The target is a Cpl-7 lysozyme C-terminal domain-containing protein from Bacillus cereus. The binder, a nanobody, sits against a loop and the neighbouring helices.

Target sequence, possibly a single domain: MSNMDKVAAGILNAFNIQSGNSTSTPNKTNEQIADEVINGKWGNGEDRKNRLRAAGYDPAVIQALVNKKLS

Starting nanobody: QVQLVESGGGLVQPGGSLRLSCAASRSLSSGTLTGWYRQAPGKERESVASHGPYGGTYYADSVKGRFTISRDNAKNTVYLQMNSLKPEDTAVYYCTTDRLTVERTSWGQGTQVTVSS

Backbone model:
């Protein structure tokens, strides 16, 4: 029951990750992760990159989506 | 480089409240993630609360329901309201900003919070 992606600013993932998508690495889309980064769930700087890599995400791909969402 | 100055720390009894402020030396861009980390003696620094550029927030499980982060862009200031304080909240609290599109994090020098039972 690690960090569930609750987002205070909006309704994100009413369906929860557990609804049958059970791959052992990235369960969430890159878009969902980018939203979580914007809300601060993944921390800052190198800590964020390390946590993203450990969860099976490419920090550069996530950063590109973050940049697009904030443009 | 932005400078961050925290204030509002101090000594408080369990159950008490404190409000931390973090004044930024320059205007925070709309794409800036702001937040608070804390570090207790002998422990690693941990994220406590974050406030995103679109108004979303994130809290560590240990502080949910007790701490509230807010941001006043007109004053370039971030606040952390800490209620129902416990001895385990004792730490140096650091304000952070992260300019998300340029991957740049700034840190304040920290303010001590001591909750004494």
């Amino acid at each position: 029951m690690s960090n569930m992606d609750k987002v205070a600013a909006g309704i994100l993932n009413a369906f929860n990750i557990q609804s049958g998508n059970s791959t052992s690495t990235p369960n969430k889309t890159n878009e969902q992760i980018a939203d979580e980064v914007i809300n601060g769930k993944w921390g800052n700087g190198e800590d964020r990159k390390n946590r993203l890599r450990a969860a099976g995400y490419d920090p550069a791909v996530i950063q590109a989506l973050v940049n697009k969402k904030l443009s | 480089q932005v400078q961050l100055v925290e204030s509002g720390g101090g000594l408080v009894q369990p159950g008490g409240s404190l409000r931390l402020s973090c004044a930024a030396s320059r205007s925070l861009s709309s794409g800036t993630l702001t937040g608070w980390y804390r570090q207790a003696p002998g422990k690693e620094r941990e994220s406590v609360a974050s406030h995103g550029p679109y108004g979303g927030t994130y809290y560590a499980d240990s502080v949910k329901g007790r701490f509230t982060i807010s941001r006043d862009n007109a004053k370039n200031t971030v606040y952390l309201q800490m209620n129902s304080l416990k001895p385990e909240d004792t730490a140096v609290y650091y304000c952070t900003t992260d300019r998300l599109t340029v991957e740049r994090t700034s840190w304040g020098q920290g303010t001590q919070v001591t909750v004494s039972s």

The site includes target Ile38 and Asn39, the loop from Gly40 to Gly45, charged Asp47, Arg48 and Lys49, and a helix running through Gln63 and Leu70. Numbering is sequential along each chain, not by an antibody scheme. All structures and binding effects here are computed, not measured. Each step alters the working design, the best so far.

Step 1. Binder Asp98, in CDR3, rests against target Asn44 and forms a salt bridge with Arg48. What does D98E do?

Prediction: The design ranks better, and D98E is kept. Glu98 retains the salt bridge and hydrogen-bonds to Asn44, probably because its extra methylene gives the same charge more reach.

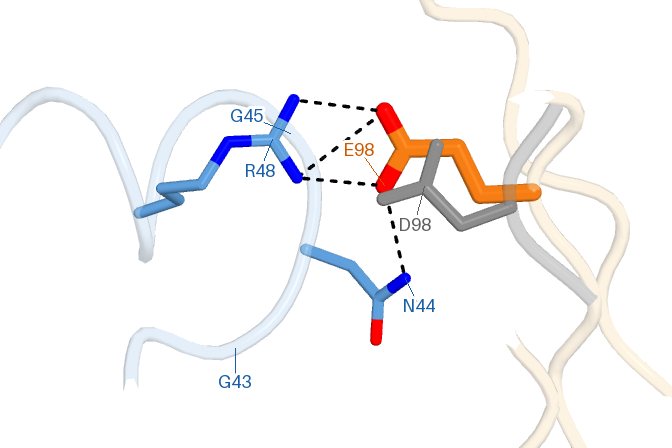
D98E beside target Asn44 and Arg48, with the old side chain gray, the new one orange and target residues blue. Dashes in these pictures mark polar contacts in a single prediction; a bond that most other predictions lack is treated as absent in the text.

Step 2. Binder Gly56, in CDR2, only grazes target Asn39. How does G56I fare?

Prediction: It is predicted to bind better and joins the working design. Ile56 lies against Asn39, plausibly covering surface that glycine cannot, although in this model binder Tyr54 loses contact with target Lys69 and Leu70.

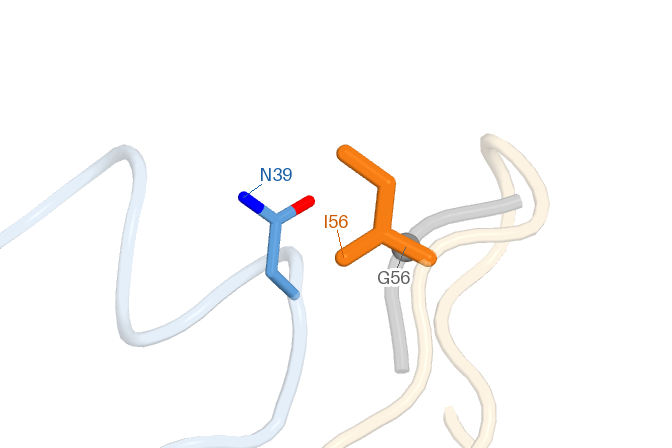
G56I beside target Asn39.

Step 3. Binder Glu103, in CDR3, forms a salt bridge with target Lys49 and touches Gln63. What follows from E103K?

Prediction: The variant ranks worse, so Glu103 stays. Lysine still touches Gln63 but loses the salt bridge, and its positive charge probably repels Lys49.

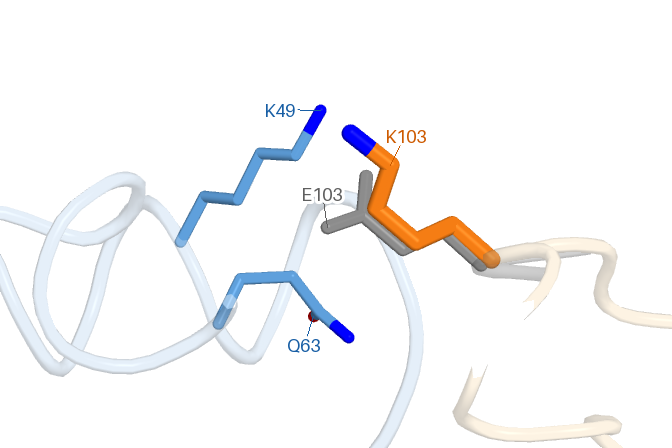
E103K with target Lys49 and Gln63.

Step 4. In the binder's CDR1, Gly31 brushes target Leu70 and Thr34 has no lasting contact, while Tyr58 in CDR2 covers target Gly40 and Lys41. What about G31S+T34A+Y58H?

Prediction: This ranks better, and all three carry forward. Their own contacts are unchanged and do not explain the gain. Binder Leu33 gains a backbone hydrogen bond to target Asn44 and binder Pro53 reaches Leu70, which may outweigh contacts lost in CDR3.

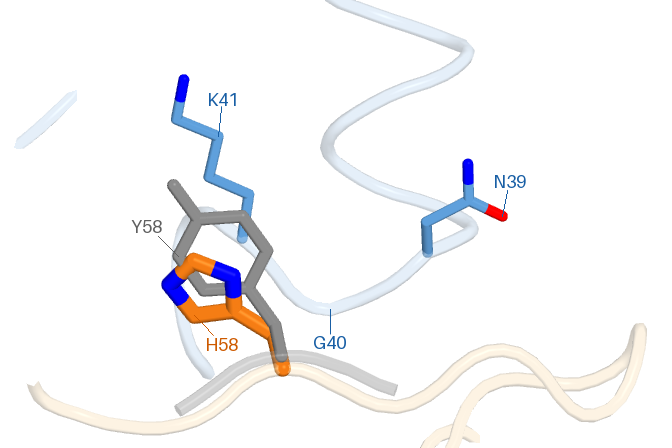
Y58H with target Gly40 and Lys41.

Step 5. Binder Tyr54, in CDR2, now touches target Ile38 and Leu70 and hydrogen-bonds to the Lys69 backbone. Binder Ile56 meets target Asn39, and binder His58 covers Gly40 and Lys41. How does Y54R+I56G+H58Y compare?

Prediction: It ranks worse and is dropped. Arg54 loses Leu70, Gly56 scarcely reaches Asn39, and Tyr58 matches histidine's contacts. Reduced packing is a plausible cause, but no substitution is isolated.

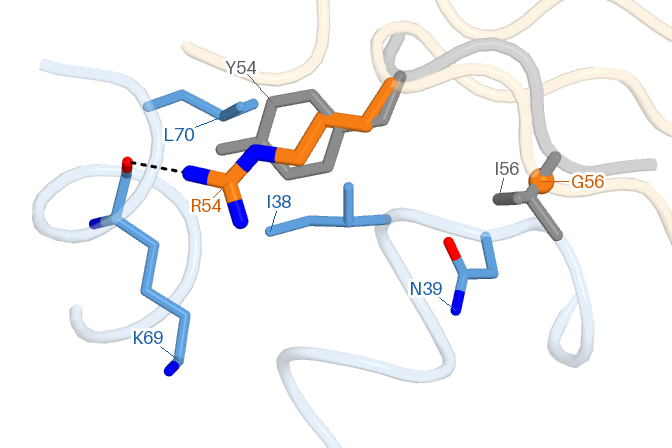
Y54R+I56G with target Ile38, Asn39, Lys69 and Leu70.

Step 6. Binder Leu33 contacts target Gly40 and Asn44, Ser50 hydrogen-bonds to the target's Gly40 backbone, Pro53 meets target Ile38 and Leu70, and Glu103 pairs with target Lys49. What does L33D+S50Q+P53L+E103N do?

Prediction: It is predicted to bind far worse and is discarded. Asp33 and Gln50 hydrogen-bond to target Asn44, Leu53 to the Ile38 backbone, and Asn103 to target Arg48. These bonds apparently cannot repay the lost salt bridge and Leu33 packing, perhaps because polar groups must shed water to form them.

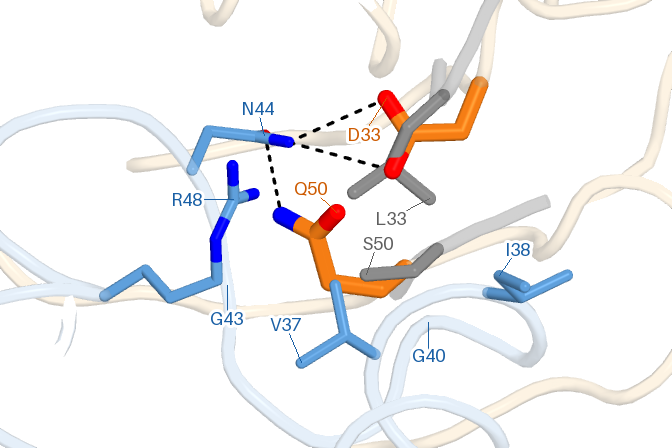
L33D+S50Q with target Gly40, Gly43 and Asn44.

Step 7. Binder Ser31 skims target Leu70, Tyr54 contacts target Ile38, Lys69 and Leu70, and Ile56 meets target Asn39. Binder Glu98 bonds to target Asn44, Arg48 and the Gly45 backbone. Where does S31I+Y54F+I56G+E98D rank?

Prediction: It ranks far worse, and the working design stands. Ile31 settles against Leu70, but Phe54 loses the Lys69 hydrogen bond, Gly56 the Asn39 packing and Asp98 the Asn44 hydrogen bond. Undoing steps 1 and 2 likely explains much of the drop.

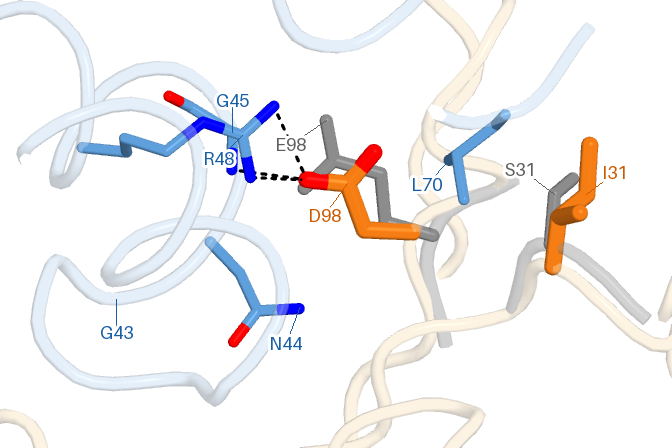
S31I+E98D with target Asn44, Arg48 and Leu70.

Step 8. Binder Gly52, in CDR2, makes faint contact with target Ile38. What happens with G52W?

Prediction: The variant ranks far worse, so glycine stays. No reliable complex emerges. Tryptophan may not fit here, or the binder loop may need glycine's backbone freedom.

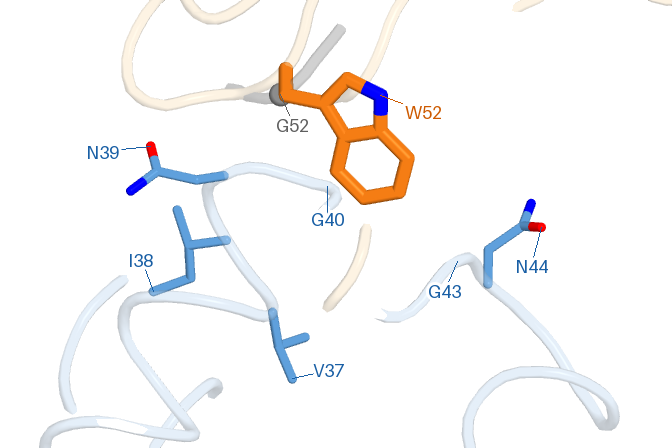
G52W with target Ile38, Asn39 and Gly40.

Step 9. Binder Tyr54 lies against target Ile38 and Leu70 and bonds to the Lys69 backbone. What does Y54L change?

Prediction: The ranking is about the same, and Tyr54 is retained. Leu54 touches only Ile38, suggesting that tyrosine's other contacts add little.

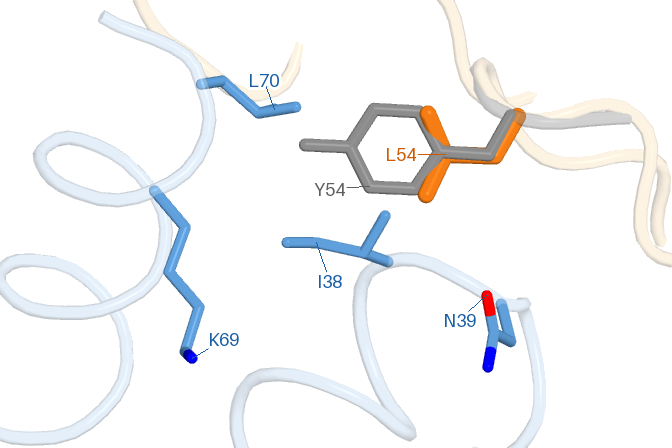
Y54L with target Ile38, Lys69 and Leu70.

Step 10. Binder Glu98 hydrogen-bonds to target Asn44 and Gly45 and pairs with Arg48. How does E98R fare?

Prediction: It is predicted to bind far worse and is rejected. The binder cannot be placed with confidence, probably because a positive side chain now faces positive Arg48.

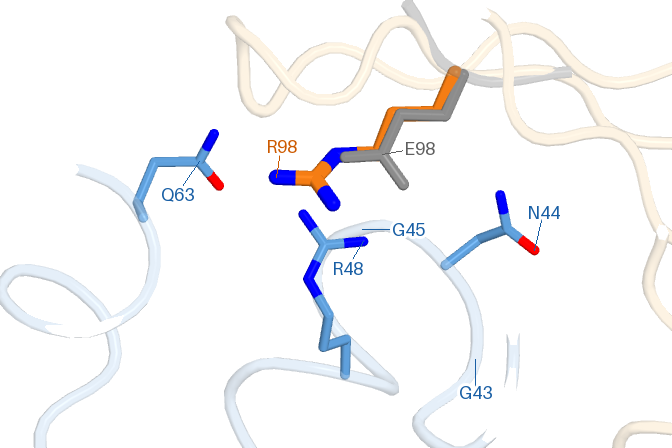
E98R overlaid on the working design's pose, with target Asn44, Gly45 and Arg48.

Step 11. In the binder's CDR3, Thr96 touches target Asn44, Glu98 pairs with target Arg48, and Leu100 contacts target Gln63 and Leu70. What follows from T96L+E98K+L100V?

Prediction: The combination ranks far worse and is set aside. Its placement is uncertain. Charge reversal at binder position 98 could suffice, as in step 10, though the other substitutions may contribute.

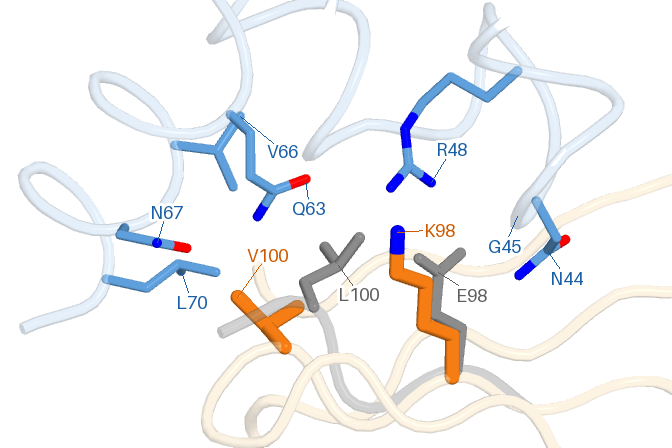
E98K+L100V overlaid on the working design's pose, with target Arg48, Gln63 and Leu70.

Step 12. Binder Thr57, in CDR2, grazes target Asn39, while binder Thr96 and Glu98 both contact target Asn44. What about T57Y+T96H+E98D?

Prediction: This ranks far worse and is not kept. It yields no dependable complex. Since other designs dock with Asp98, the bulkier Tyr57 or His96 probably shares the blame.

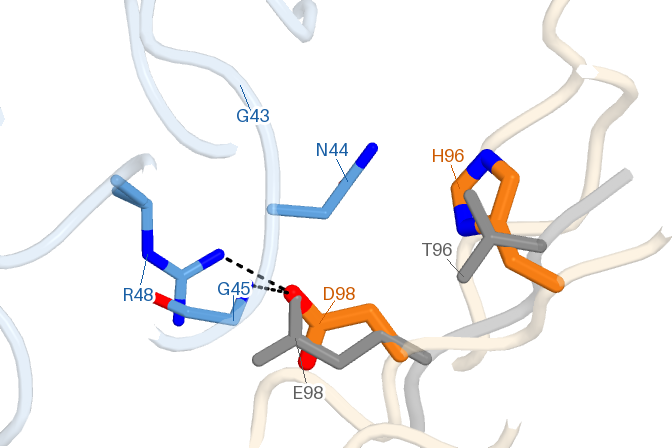
T96H+E98D with target Asn44, Gly45 and Arg48.

Step 13. Binder His58 rests on target Gly40 and Lys41. How does H58W compare?

Prediction: Tryptophan ranks worse, so His58 remains. Trp58 touches the same residues, leaving the drop unexplained by its contacts. A smaller ring may suit this loop.

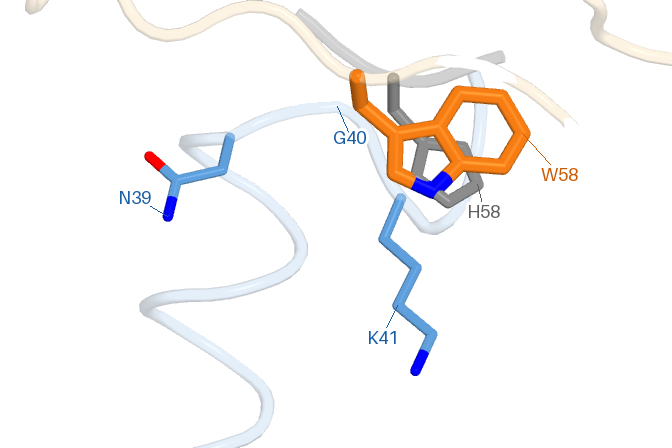
H58W with target Gly40 and Lys41.

Step 14. Binder Ser31 brushes target Leu70, Glu98 bonds to target Asn44, Gly45 and Arg48, and Thr105 in CDR3 skims target Gly45. What does S31M+E98T+T105Y do?

Prediction: It is predicted to bind far worse and is dropped. No trustworthy interface emerges. Short, neutral Thr98 cannot form the salt bridge, a likely but unisolated cause.

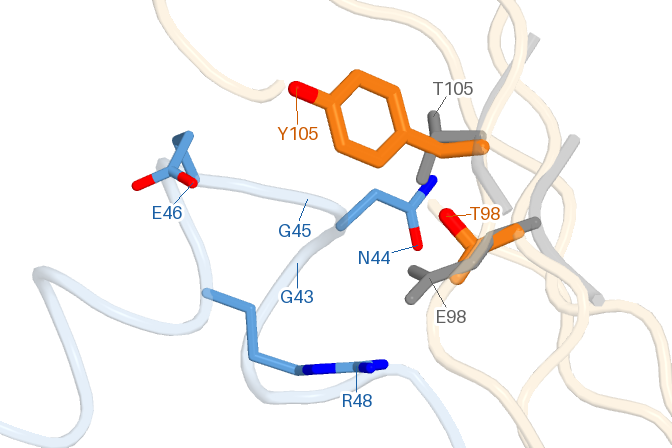
E98T+T105Y with target Asn44, Gly45 and Arg48.

Step 15. Binder Glu98 and Glu103 pair with target Arg48 and Lys49 respectively, and binder Thr101 touches target Leu70. Where does E98S+T101H+E103Y rank?

Prediction: It ranks far worse, leaving the working design unchanged. The binder finds no convincing position, plausibly because both acidic partners of the target's basic patch are gone.

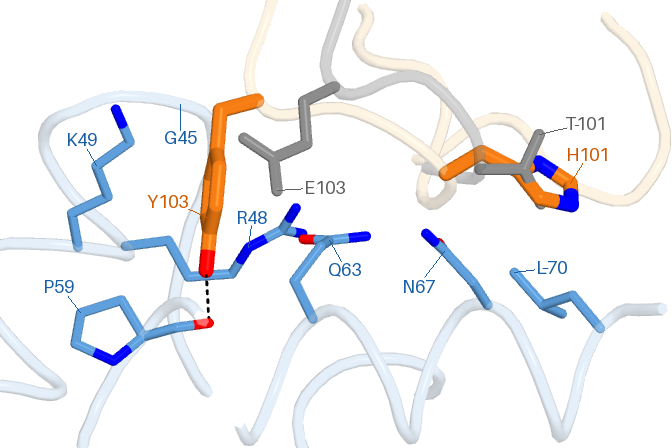
T101H+E103Y with target Lys49, Gln63 and Leu70.

Step 16. In the binder's CDR3, Arg99 and Val102 lack stable contacts, Thr101 meets target Leu70, and Thr105 grazes target Gly45. What happens with R99D+T101V+V102T+T105S?

Prediction: This ranks better and becomes the working design. Val101 still meets Leu70 and the other three make no consistent contact, so contacts do not explain the gain. Valine may suit nonpolar Leu70, and Asp99 may improve charge complementarity at a distance.

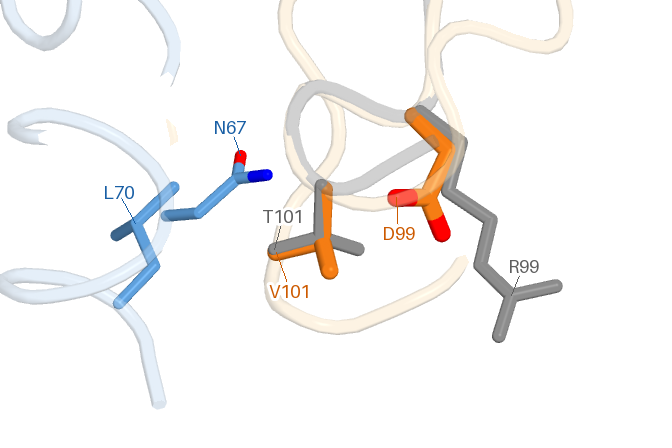
R99D+T101V with target Asn67 and Leu70.

Step 17. Binder Tyr54 touches target Ile38 and Leu70, His58 covers target Gly40 and Lys41, Glu98 pairs with target Arg48, and Val101 meets target Leu70. How does Y54M+H58Y+E98H+V101Y fare?

Prediction: The variant is predicted to bind far worse and is discarded. Its interface is too uncertain to read. Losing the charge of Glu98 is a likely contributor.

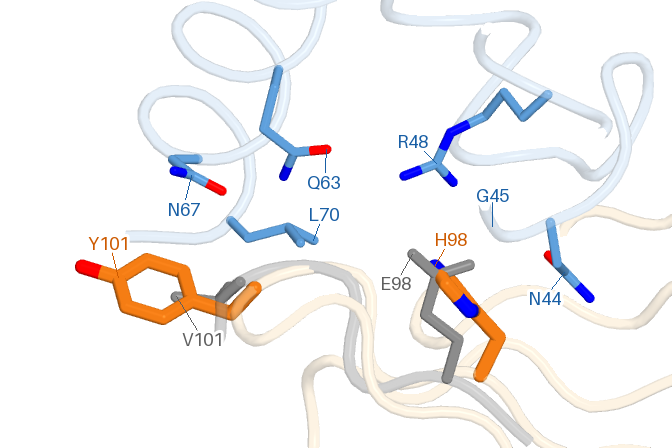
E98H+V101Y with target Asn44, Arg48 and Leu70.

Step 18. Binder Ile56 meets target Asn39, His58 covers target Gly40 and Lys41, Glu98 bonds to target Asn44, Gly45 and Arg48, and Val101 touches target Leu70. What follows from I56G+H58Y+E98D+V101T?

Prediction: It ranks far worse and is not adopted. Tyr58 and Thr101 preserve their positions' contacts, but Gly56 hardly reaches Asn39, and both Asp98 and binder Leu33 lack their hydrogen bonds to Asn44. The salt bridge survives, suggesting that charge alone is not enough.

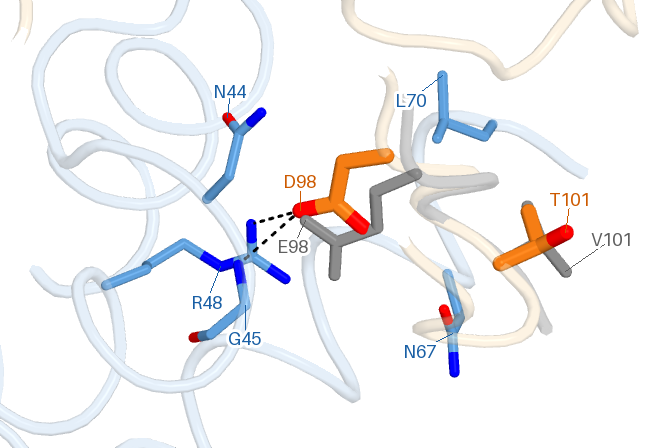
E98D+V101T with target Asn44, Arg48 and Leu70.

The best design overall comes from step 16. It carries G31S+T34A+G56I+Y58H+D98E+R99D+T101V+V102T+T105S and ranks far better than the start, with a confidently modelled interface.

Final sequence: QVQLVESGGGLVQPGGSLRLSCAASRSLSSSTLAGWYRQAPGKERESVASHGPYGITHYADSVKGRFTISRDNAKNTVYLQMNSLKPEDTAVYYCTTEDLVTERSSWGQGTQVTVSS

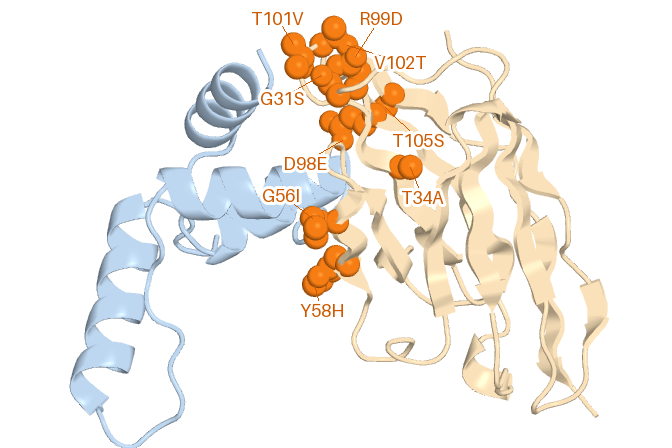
The final complex, with the target pale blue, the binder pale orange and side chains that differ from the start as orange spheres.

Against this target, the predictions favor acidic binder residues facing the basic patch: Glu98 for target Arg48 and Glu103 for target Lys49. At position 98, glutamate outranks aspartate, apparently by also bonding to target Asn44, which binder Leu33, Tyr37 and Thr96 surround.

They also favor largely nonpolar cover for the target's Ile38 and Leu70 patch, supplied by binder Pro53, Tyr54, Leu100 and Val101, with leucine tolerated at 54. Binder Ile56 suits target Asn39, while binder Ser50 and His58 lie against target Gly40.

The predictions argue against positive charge at binder positions 98 and 103, tryptophan at 52 or 58, and trading packing and a salt bridge for extra hydrogen bonds.